# Mutating a minibinder against a tetratricopeptide repeat protein

The surface this binder covers is mostly helical, with small and hydrophobic side chains in the middle and charged ones around the rim. It belongs to a tetratricopeptide repeat protein from Planctomycetota, and the sequence shown may be just one domain.

Target: MSEIETLVAQQKWKRAQALLQRELLSSPTDHWVWFTLSLTYYEQKQYEQALECSKRAVQLQPDCPLALWHYAGALSMTGREEAAVAIWTVLLEMDIKQVAHGDCGEGMDWALRLINDVQYRLGRYFQRRGKTDLACAAFEKYLHNRAHGVESTYDQRPVKAYLAGTRVAR

Starting binder: MTMEELIEELKSFGLSTKEQVRKIMAATDEEIKAEFDVFLEDSEVDSDSEEGKELLAELREAMEKIFMR

Modelled complex:
């Protein structure tokens, strides 16, 4: 595991950022360097810089699932939510085997988690837009996946509470 | 049927992932928002539909309108 990967795992964002910026001097077309730099900006809440870096990663490799994930996240946090939804939709339609074992893929369990995180993000978007049936559709798919052993970085308890509340209000 | 003809026939059913992403990046935020606003206004999905297939189908329709711009 490289020094950069170690710093990222330890959440030492400023240090990881500095090494990634130096790495760009010798590797300016490495999309992994660009989307990893985007992550360091994102976690420091520097969302416009995260957007610039993830955009470059996607320009270099437009079908890399991690580059797309970081780009959509930065789009969402910079107020370009519908563009984020478009990218999330692309991710949902990708062949799961390509996500798992293709460019920067980390296996099937990882790929399923990534796609389930996309379902969560869509549910949150529809919830914020007040589109209850669309939000419920996305969140029910998310919970179905969780019930079948698919993980997520997002806690399912608020999702269950939201869905219970929508049934009572009906 | 040649391999080239088969490949061309498969492309006629949709854009590759790379082509889709490039079209999204080339569209303005206003263009994308306009298509999704129509989708949000018109969309009705059964939240109980199996595996979220209705939602994905509705999203794909909005995406295709973006791709035709």
């Amino acid at each position: 595991m490289s020094e950069i990967e170690t710093l990222v795992a330890q959440q030492k964002w400023k240090r990881a950022q500095a090494l990634l910026q130096r790495e760009l001097l010798s590797s300016p077309t490495d999309h992994w360097v660009w989307f990893t730099l985007s992550l360091t900006y994102y976690e420091q809440k520097q969302y416009e810089q995260a957007l610039e870096c993830s955009k470059r990663a996607v320009q270099l490799q437009p079908d890399c699932p991690l580059a797309l994930w970081h780009y959509a996240g930065a789009l969402s946090m910079t107020g370009r939510e519908e563009a984020a939804v478009a990218i999330w939709t692309v991710l949902l339609e990708m062949d799961i085997k390509q996500v798992a074992h293709g460019d920067c893929g980390e296996g099937m369990d990882w790929a399923l988690r990534l796609i389930n995180d996309v379902q969560y993000r869509l549910g949150r978007y529809f919830q914020r837009r007040g589109k209850t049936d669309l939000a419920c559709a996305a969140f029910e798919k998310y919970l179905h996946n969780r019930a079948h052993g698919v993980e997520s970085t997002y806690d399912q308890r608020p999702v269950k509470a939201y869905l219970a509340g929508t049934r009572v209000a009906r | 049927m040649t391999m080239e003809e088969l490949i061309e026939e498969l492309k006629s059913f949709g854009l590759s992932t790379k082509e889709q992403v490039r079209k999204i990046m080339a569209a303005t935020d206003e263009e994308i928002k306009a298509e999704f606003d129509v989708f949000l206004e018109d969309s009705e999905v059964d939240s109980d539909s199996e595996e979220g297939k209705e939602l994905l189908a509705e999203l794909r329709e909005a995406m295709e309108k973006i791709f035709m711009r």

The binder has 69 residues and four helices. Helix 2 covers the target from K55 to Y71 and reaches A86 and I87. Helix 3 runs past target R80, E82, F126 and L134, while helix 4 meets target T89 and E93.

All structures and binding outcomes here are computed, and none has been measured. Every mutation is in the binder, and each mutant is compared with the template, the best design so far.

## L55->V + M63->Q

Problem: What do two changes in helix 4 do?

Solution: Predicted affinity is much lower, and the mutant cannot be placed reliably. L55 rests on target F126, A137 and A138, and M63 on target A86 and T89. Shortening one and making the other polar plausibly weakens this hydrophobic packing.

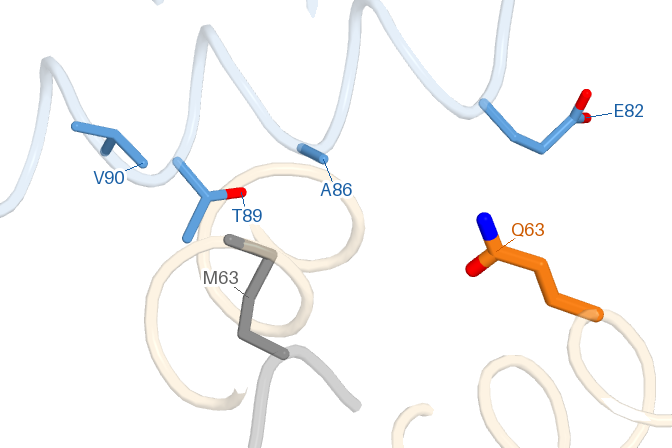
M63->Q (old side chain gray, new orange) is overlaid on the template's pose near target A86 and T89 (blue). Here and below, any dashes link polar atoms that lie close in one sampled model; the discussion ignores those that don't recur across predictions.

## R22->L + I32->K + K33->P

Problem: How does the binder take one mutation in helix 2 and two in helix 3?

Solution: The trio is predicted to be very harmful, leaving no dependable pose. In the template, R22 grazes target P62, I32 sits on target E82 and A83, and K33 also meets E82. Lysine puts a charge at a packed position, and proline may disrupt the helix.

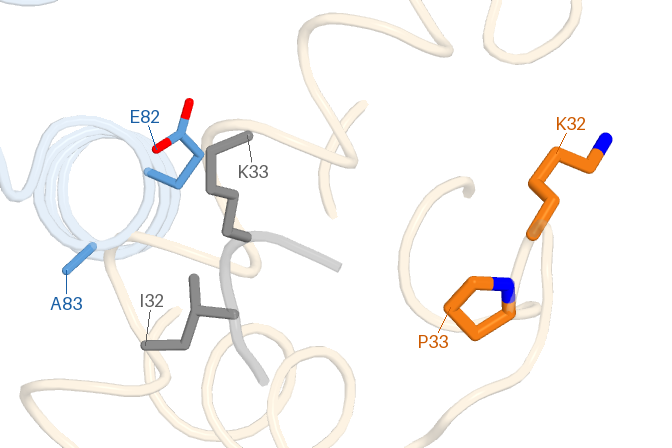
I32->K and K33->P are overlaid on the template's pose beside target E82 and A83.

## F36->W + L40->F + M63->T

Problem: What about larger rings in helix 3 and threonine in helix 4?

Solution: This is expected to be a weaker binder, and it docks elsewhere. Position 36 leaves target E82, V85 and A86 for W34. Position 40 leaves target F126, R129 and K131 for Q21, L24 and L25, and T63 lands on target P28. The larger rings may not fit the original site.

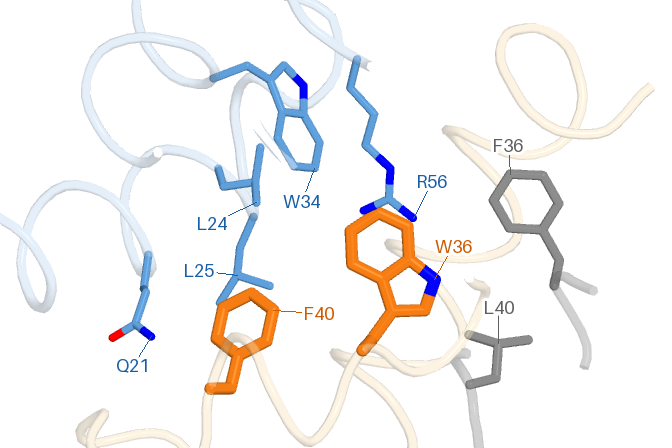
L40->F and F36->W appear near target Q21, L24, L25 and W34, with the old binder overlaid on the new pose.

## D29->L + F39->W + E51->W

Problem: How do three hydrophobic replacements in helices 3 and 4 fare?

Solution: Predicted affinity is far lower, with the binder's position uncertain. Leucine cannot make D29's salt bridge to target R80, and tryptophan may crowd F39's spot on target F126 and L134. E51 only brushes target K141.

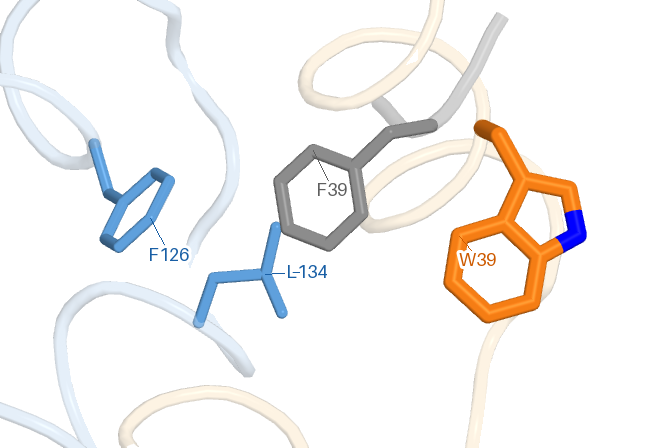
F39->W is overlaid on the template's pose at target F126 and L134.

## E5->D + E44->D

Problem: What happens when glutamates in helices 1 and 3 each lose a carbon?

Solution: Predicted affinity is much higher, and this mutant becomes the template. Neither position contacts the target steadily before or after, so local contacts don't explain the gain.

The pose shifts, however. In helix 1, M3 now packs against target T89 and F126, and E4 forms a salt bridge with target K141. Binder K33 moves away from the like-charged target R129, while binder L55 leaves target F126 and A138. Engaging helix 1 may be what pays.

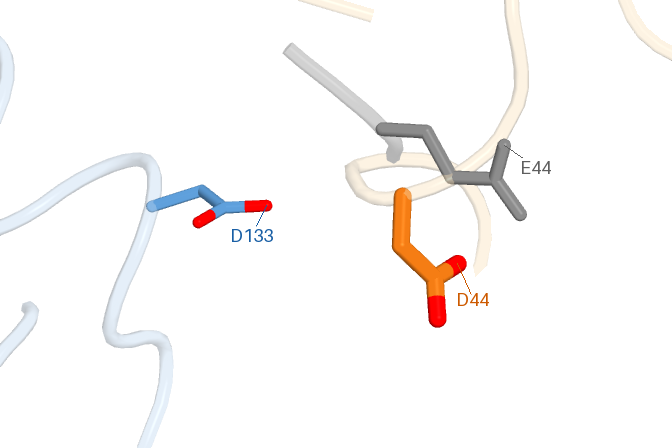
E44->D is shown near target D133.

## Q20->R + I32->L + L56->E

Problem: What follows from one change each in helices 2, 3 and 4?

Solution: The mutant is expected to be a much weaker binder. R20 gains a salt bridge to target E93, which Q20 only skimmed. L32 keeps target A83 but loses E82, and position 56 makes no steady contact either way. Helix 1 gives up M3 on target T89, E4 on target K141 and L10 on target V90, which may outweigh the new bridge.

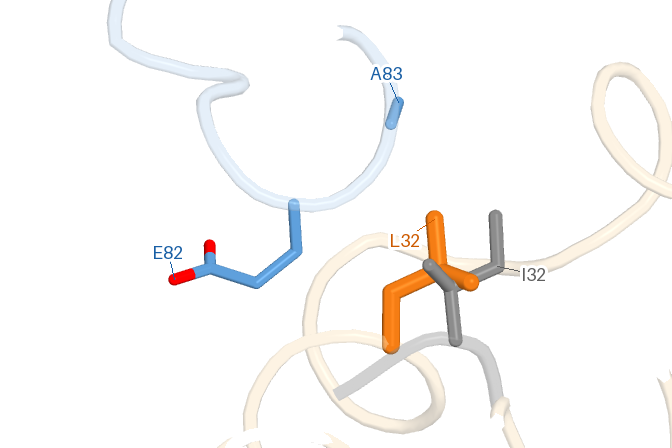
I32->L is shown beside target E82 and A83.

## L6->S + V21->I

Problem: How do serine in helix 1 and an extra methyl group in helix 2 play out?

Solution: The pair is predicted to be harmful. I21 keeps target P62 and L68 and adds V90, but the small, polar S6 loses leucine's contact with target T89. The pose shifts and M3 and E4 lose their target contacts, suggesting that helix 1 has loosened.

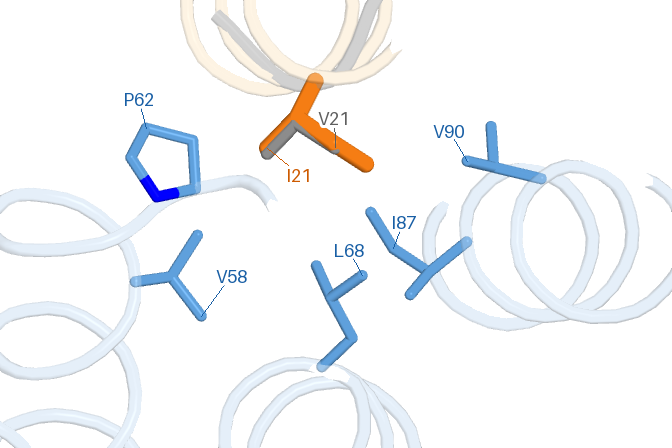
V21->I is shown among target P62, L68 and V90.

## L10->R + K18->N + F36->I

Problem: What if each of the first three helices changes?

Solution: Predicted affinity ends up much lower. R10 loses leucine's packing on target V90 and E93. N18 trades a hydrogen bond to target Q61 for one to the backbone of target D63, and I36 swaps target A86 for Y125. As the pose shifts, helix 4 gains contacts while M3 and E4 lose theirs, apparently a poor exchange.

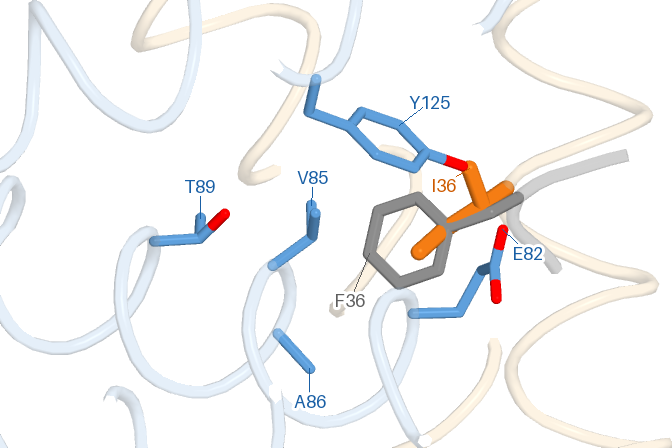
F36->I is shown near target E82, V85, A86 and Y125.

## K18->R + R22->Y

Problem: How does helix 2 respond to arginine and tyrosine?

Solution: Together they are predicted to be very harmful. R18 replaces the hydrogen bond to target Q61 with a salt bridge to target D63, and Y22 packs on target P62, which R22 only grazed. Binder L10 loses target E93. These modest changes don't explain so large a drop.

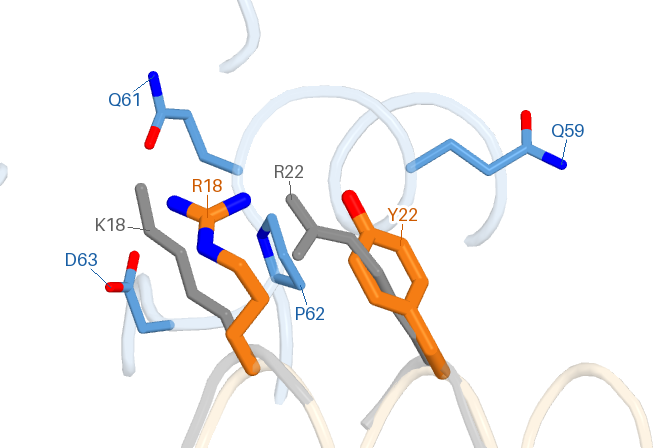
K18->R and R22->Y are shown by target Q61, P62 and D63.

## K11->R + R22->Y + S43->D

Problem: What does that tyrosine do alongside changes in helices 1 and 3?

Solution: A much weaker binder is expected, with no trustworthy pose. In the template, K11 lies against target E93 and S43 against target L134. Arginine preserves the charge at 11, whereas aspartate brings a charge to a hydrophobic neighbor, a possible cost.

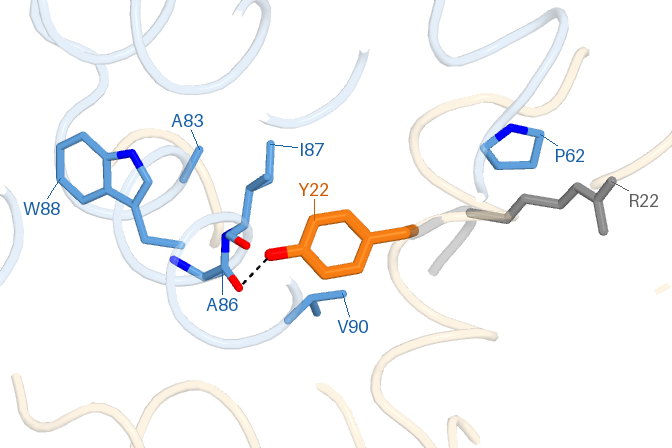
R22->Y is shown with target P62, A86, I87 and V90.

## I24->E + F36->Y + S43->W

Problem: How do an acid in helix 2 and two aromatics in helix 3 fare?

Solution: Predicted affinity is far lower, and docking is unresolved. I24 sits on target A86 and I87, where glutamate would probably bury a charge. Tyrosine adds a hydroxyl near target V85 and A86, and tryptophan needs much more room than serine beside target L134.

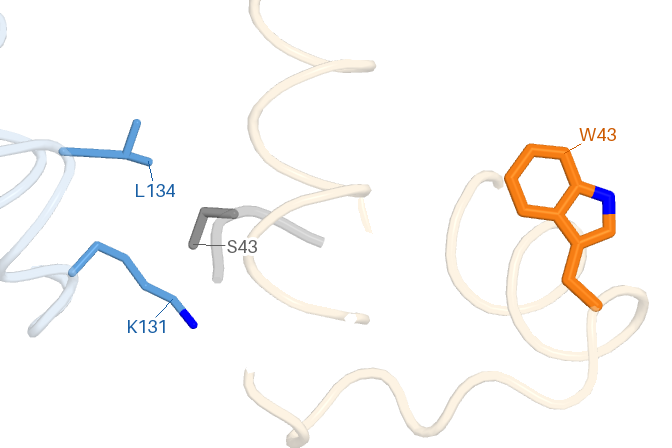
S43->W is overlaid on the template's pose near target K131 and L134.

## D29->T + I32->V + F39->Y

Problem: What comes of three modest changes along helix 3?

Solution: The set is predicted to be very harmful, and no reliable pose emerges. Threonine lacks the charge to pair with target R80, valine offers target E82 and A83 less surface, and tyrosine adds polarity by target F126 and L134. Small costs may be adding up.

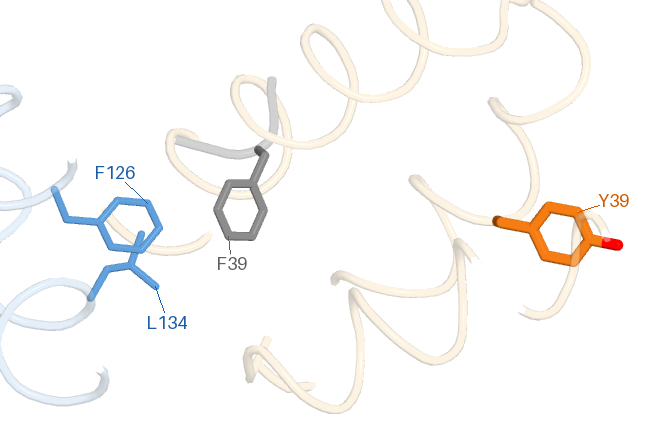
F39->Y is overlaid on the template's pose against target F126 and L134.

## V21->E + D29->W + F36->M

Problem: What if helix 2 gains an acid while helix 3 loses one and trades a ring for methionine?

Solution: This is expected to be a far weaker binder, with uncertain placement. V21 nestles against target P62 and L68, a hydrophobic spot likely to disfavor glutamate. The salt bridge to target R80 can no longer form, and methionine lacks the flat face F36 offers target V85 and A86.

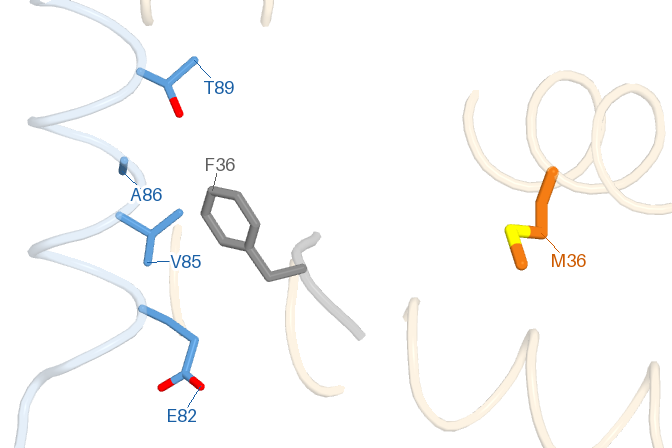
F36->M is overlaid on the template's pose near target E82, V85 and A86.

## M3->K + D29->Y

Problem: How about lysine in helix 1 and tyrosine in helix 3?

Solution: Predicted affinity is much lower, and the complex cannot be modelled with confidence. Lysine brings a charge to where M3 packs on target T89 and F126, while tyrosine removes the charge facing target R80. Either could be responsible.

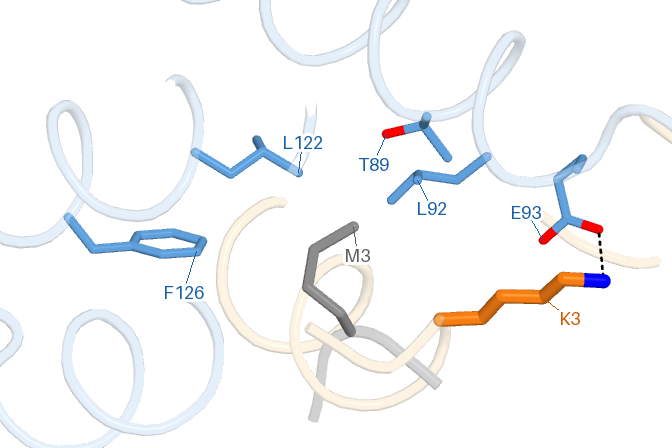
M3->K is shown among target T89, L92 and F126.

## M3->T + R22->L

Problem: What do shorter side chains in helices 1 and 2 do?

Solution: They are predicted to be very harmful. L22 skims target P62 much as arginine did, but T3, perhaps too short, loses target T89 and F126. The pose shifts, E4 parts from target K141, and I7 leaves target L92 and E93. Binder L55 returns to target F126, recalling the starting pose.

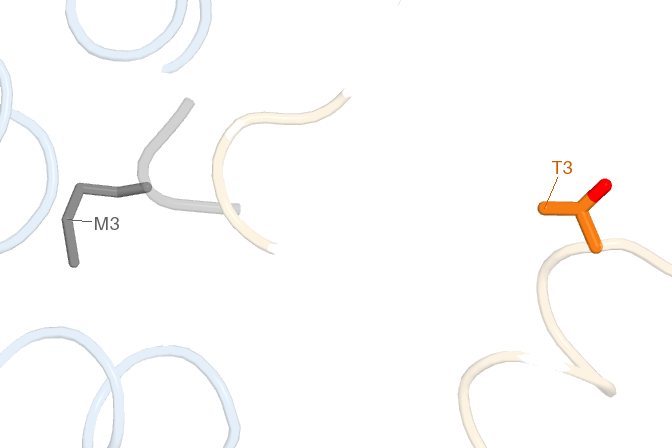
M3->T is shown with the old binder overlaid on the new pose and no target residue close enough to draw.

## E4->Q + R22->L

Problem: What if that leucine comes with an amide in helix 1?

Solution: A far weaker binder is expected, and its pose is unclear. Glutamine resembles glutamate in shape but cannot form a salt bridge with target K141. That loss may matter, though R22 could too: every mutant replacing it has much lower predicted affinity.

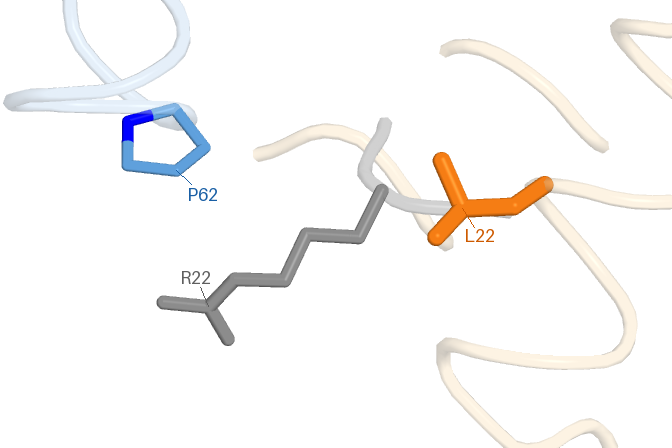
R22->L is overlaid on the template's pose next to target P62.

## M3->Y + K11->S + K33->E

Problem: How do two hydroxyl side chains in helix 1 combine with a charge reversal in helix 3?

Solution: Predicted affinity is much lower. Y3 leaves target T89 but hydrogen-bonds to target Q119 and packs on target F126, A137, A138 and K141. S11 hardly reaches target E93, and K33's salt bridge with target E82 becomes a like-charge pairing. Binder L10 also loses target V90, and binder L40 loses target R129. Repulsion and lost packing may outweigh tyrosine's gains.

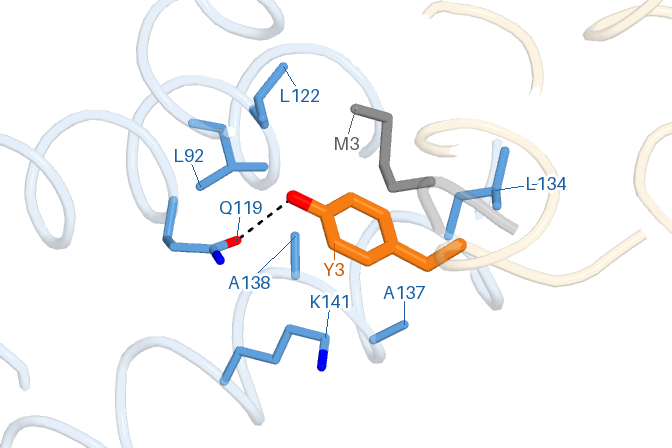
M3->Y is shown among target Q119, A137, A138 and K141.

## K18->Y + Q20->M + D37->F

Problem: What happens when three polar residues in helices 2 and 3 become more hydrophobic?

Solution: The combination is predicted to be very harmful, without a credible pose. It replaces K18, which hydrogen-bonds to target Q61, and D37, which forms a salt bridge with target R129. Q20 only brushes target V90 and E93, so the other two are likelier causes.

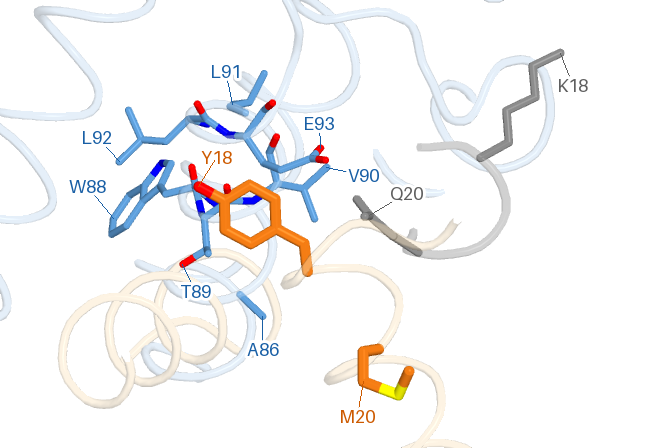
K18->Y and Q20->M are overlaid on the template's pose, with target T89, V90 and E93 among the residues drawn.

## I32->L + E35->M + K53->E

Problem: How does leucine at 32 fare with further changes in helices 3 and 4?

Solution: Predicted affinity is higher, and this mutant becomes the template. L32 packs on target E82 and A83 as isoleucine did, positions 35 and 53 make no steady target contact, and binder L10 loses target V90 and E93. The contacts don't explain the gain. Leucine and methionine suit helices, which may help, but I32->L also appears in a mutant predicted to be much weaker.

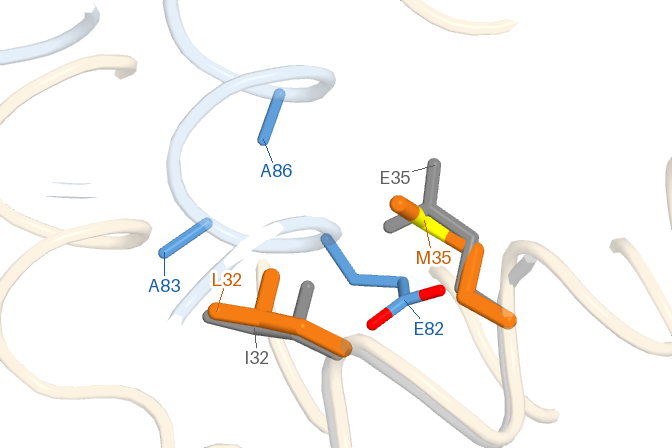
I32->L and E35->M are shown near target E82, A83 and A86.

## What this target wants

The best design carries E5->D + I32->L + E35->M + E44->D + K53->E. Its interface is modelled with confidence, and its predicted affinity is much higher than the starting binder's.

Final binder: MTMEDLIEELKSFGLSTKEQVRKIMAATDEELKAMFDVFLEDSDVDSDSEEGEELLAELREAMEKIFMR

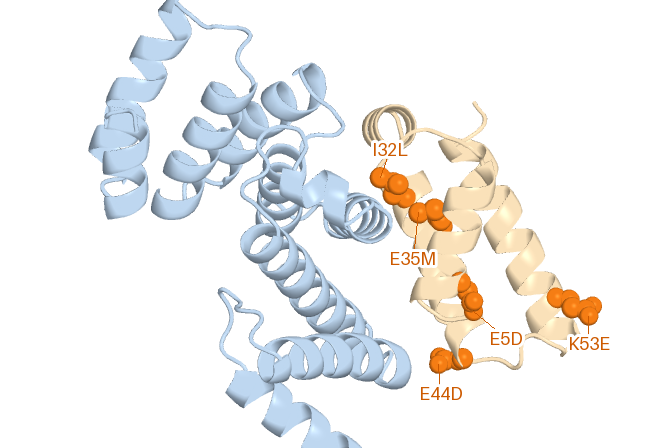
The final complex shows the target in pale blue, the binder in pale orange and the side chains that differ from the start as orange spheres.

No mutation was tried alone, so lessons about single positions are inferences.

The predictions favor an engaged helix 1, with flexible, hydrophobic M3 on target T89, L92 and F126, and I7 on target L92 and E93. In helix 2, they favor nonpolar V21 on target P62 and L68, I24 on target A86 and I87, and M25 on target V58 and Y71. Helix 3 supplies aliphatic L32 on target A83, aromatic F36 on target V85 and A86, and F39 and L40 around target F126, with a small S43 beside target L134.

At the rim, the favored design has four acids forming salt bridges: E4 with target K141, D29 with target R80, D37 with target R129 and, in the final model, D44 with target K131. It also keeps positive K11 by target E93, K18 by target D63 and K33 by target E82, along with R22.

The predictions argue against charges at packed hydrophobic positions, larger rings at 36, 39 or 40, proline in helix 3, and removing the acids at 4, 29 or 37. They favor preserving this overall fit over adding an isolated contact, since a new salt bridge or extra packing repeatedly comes with lower predicted affinity.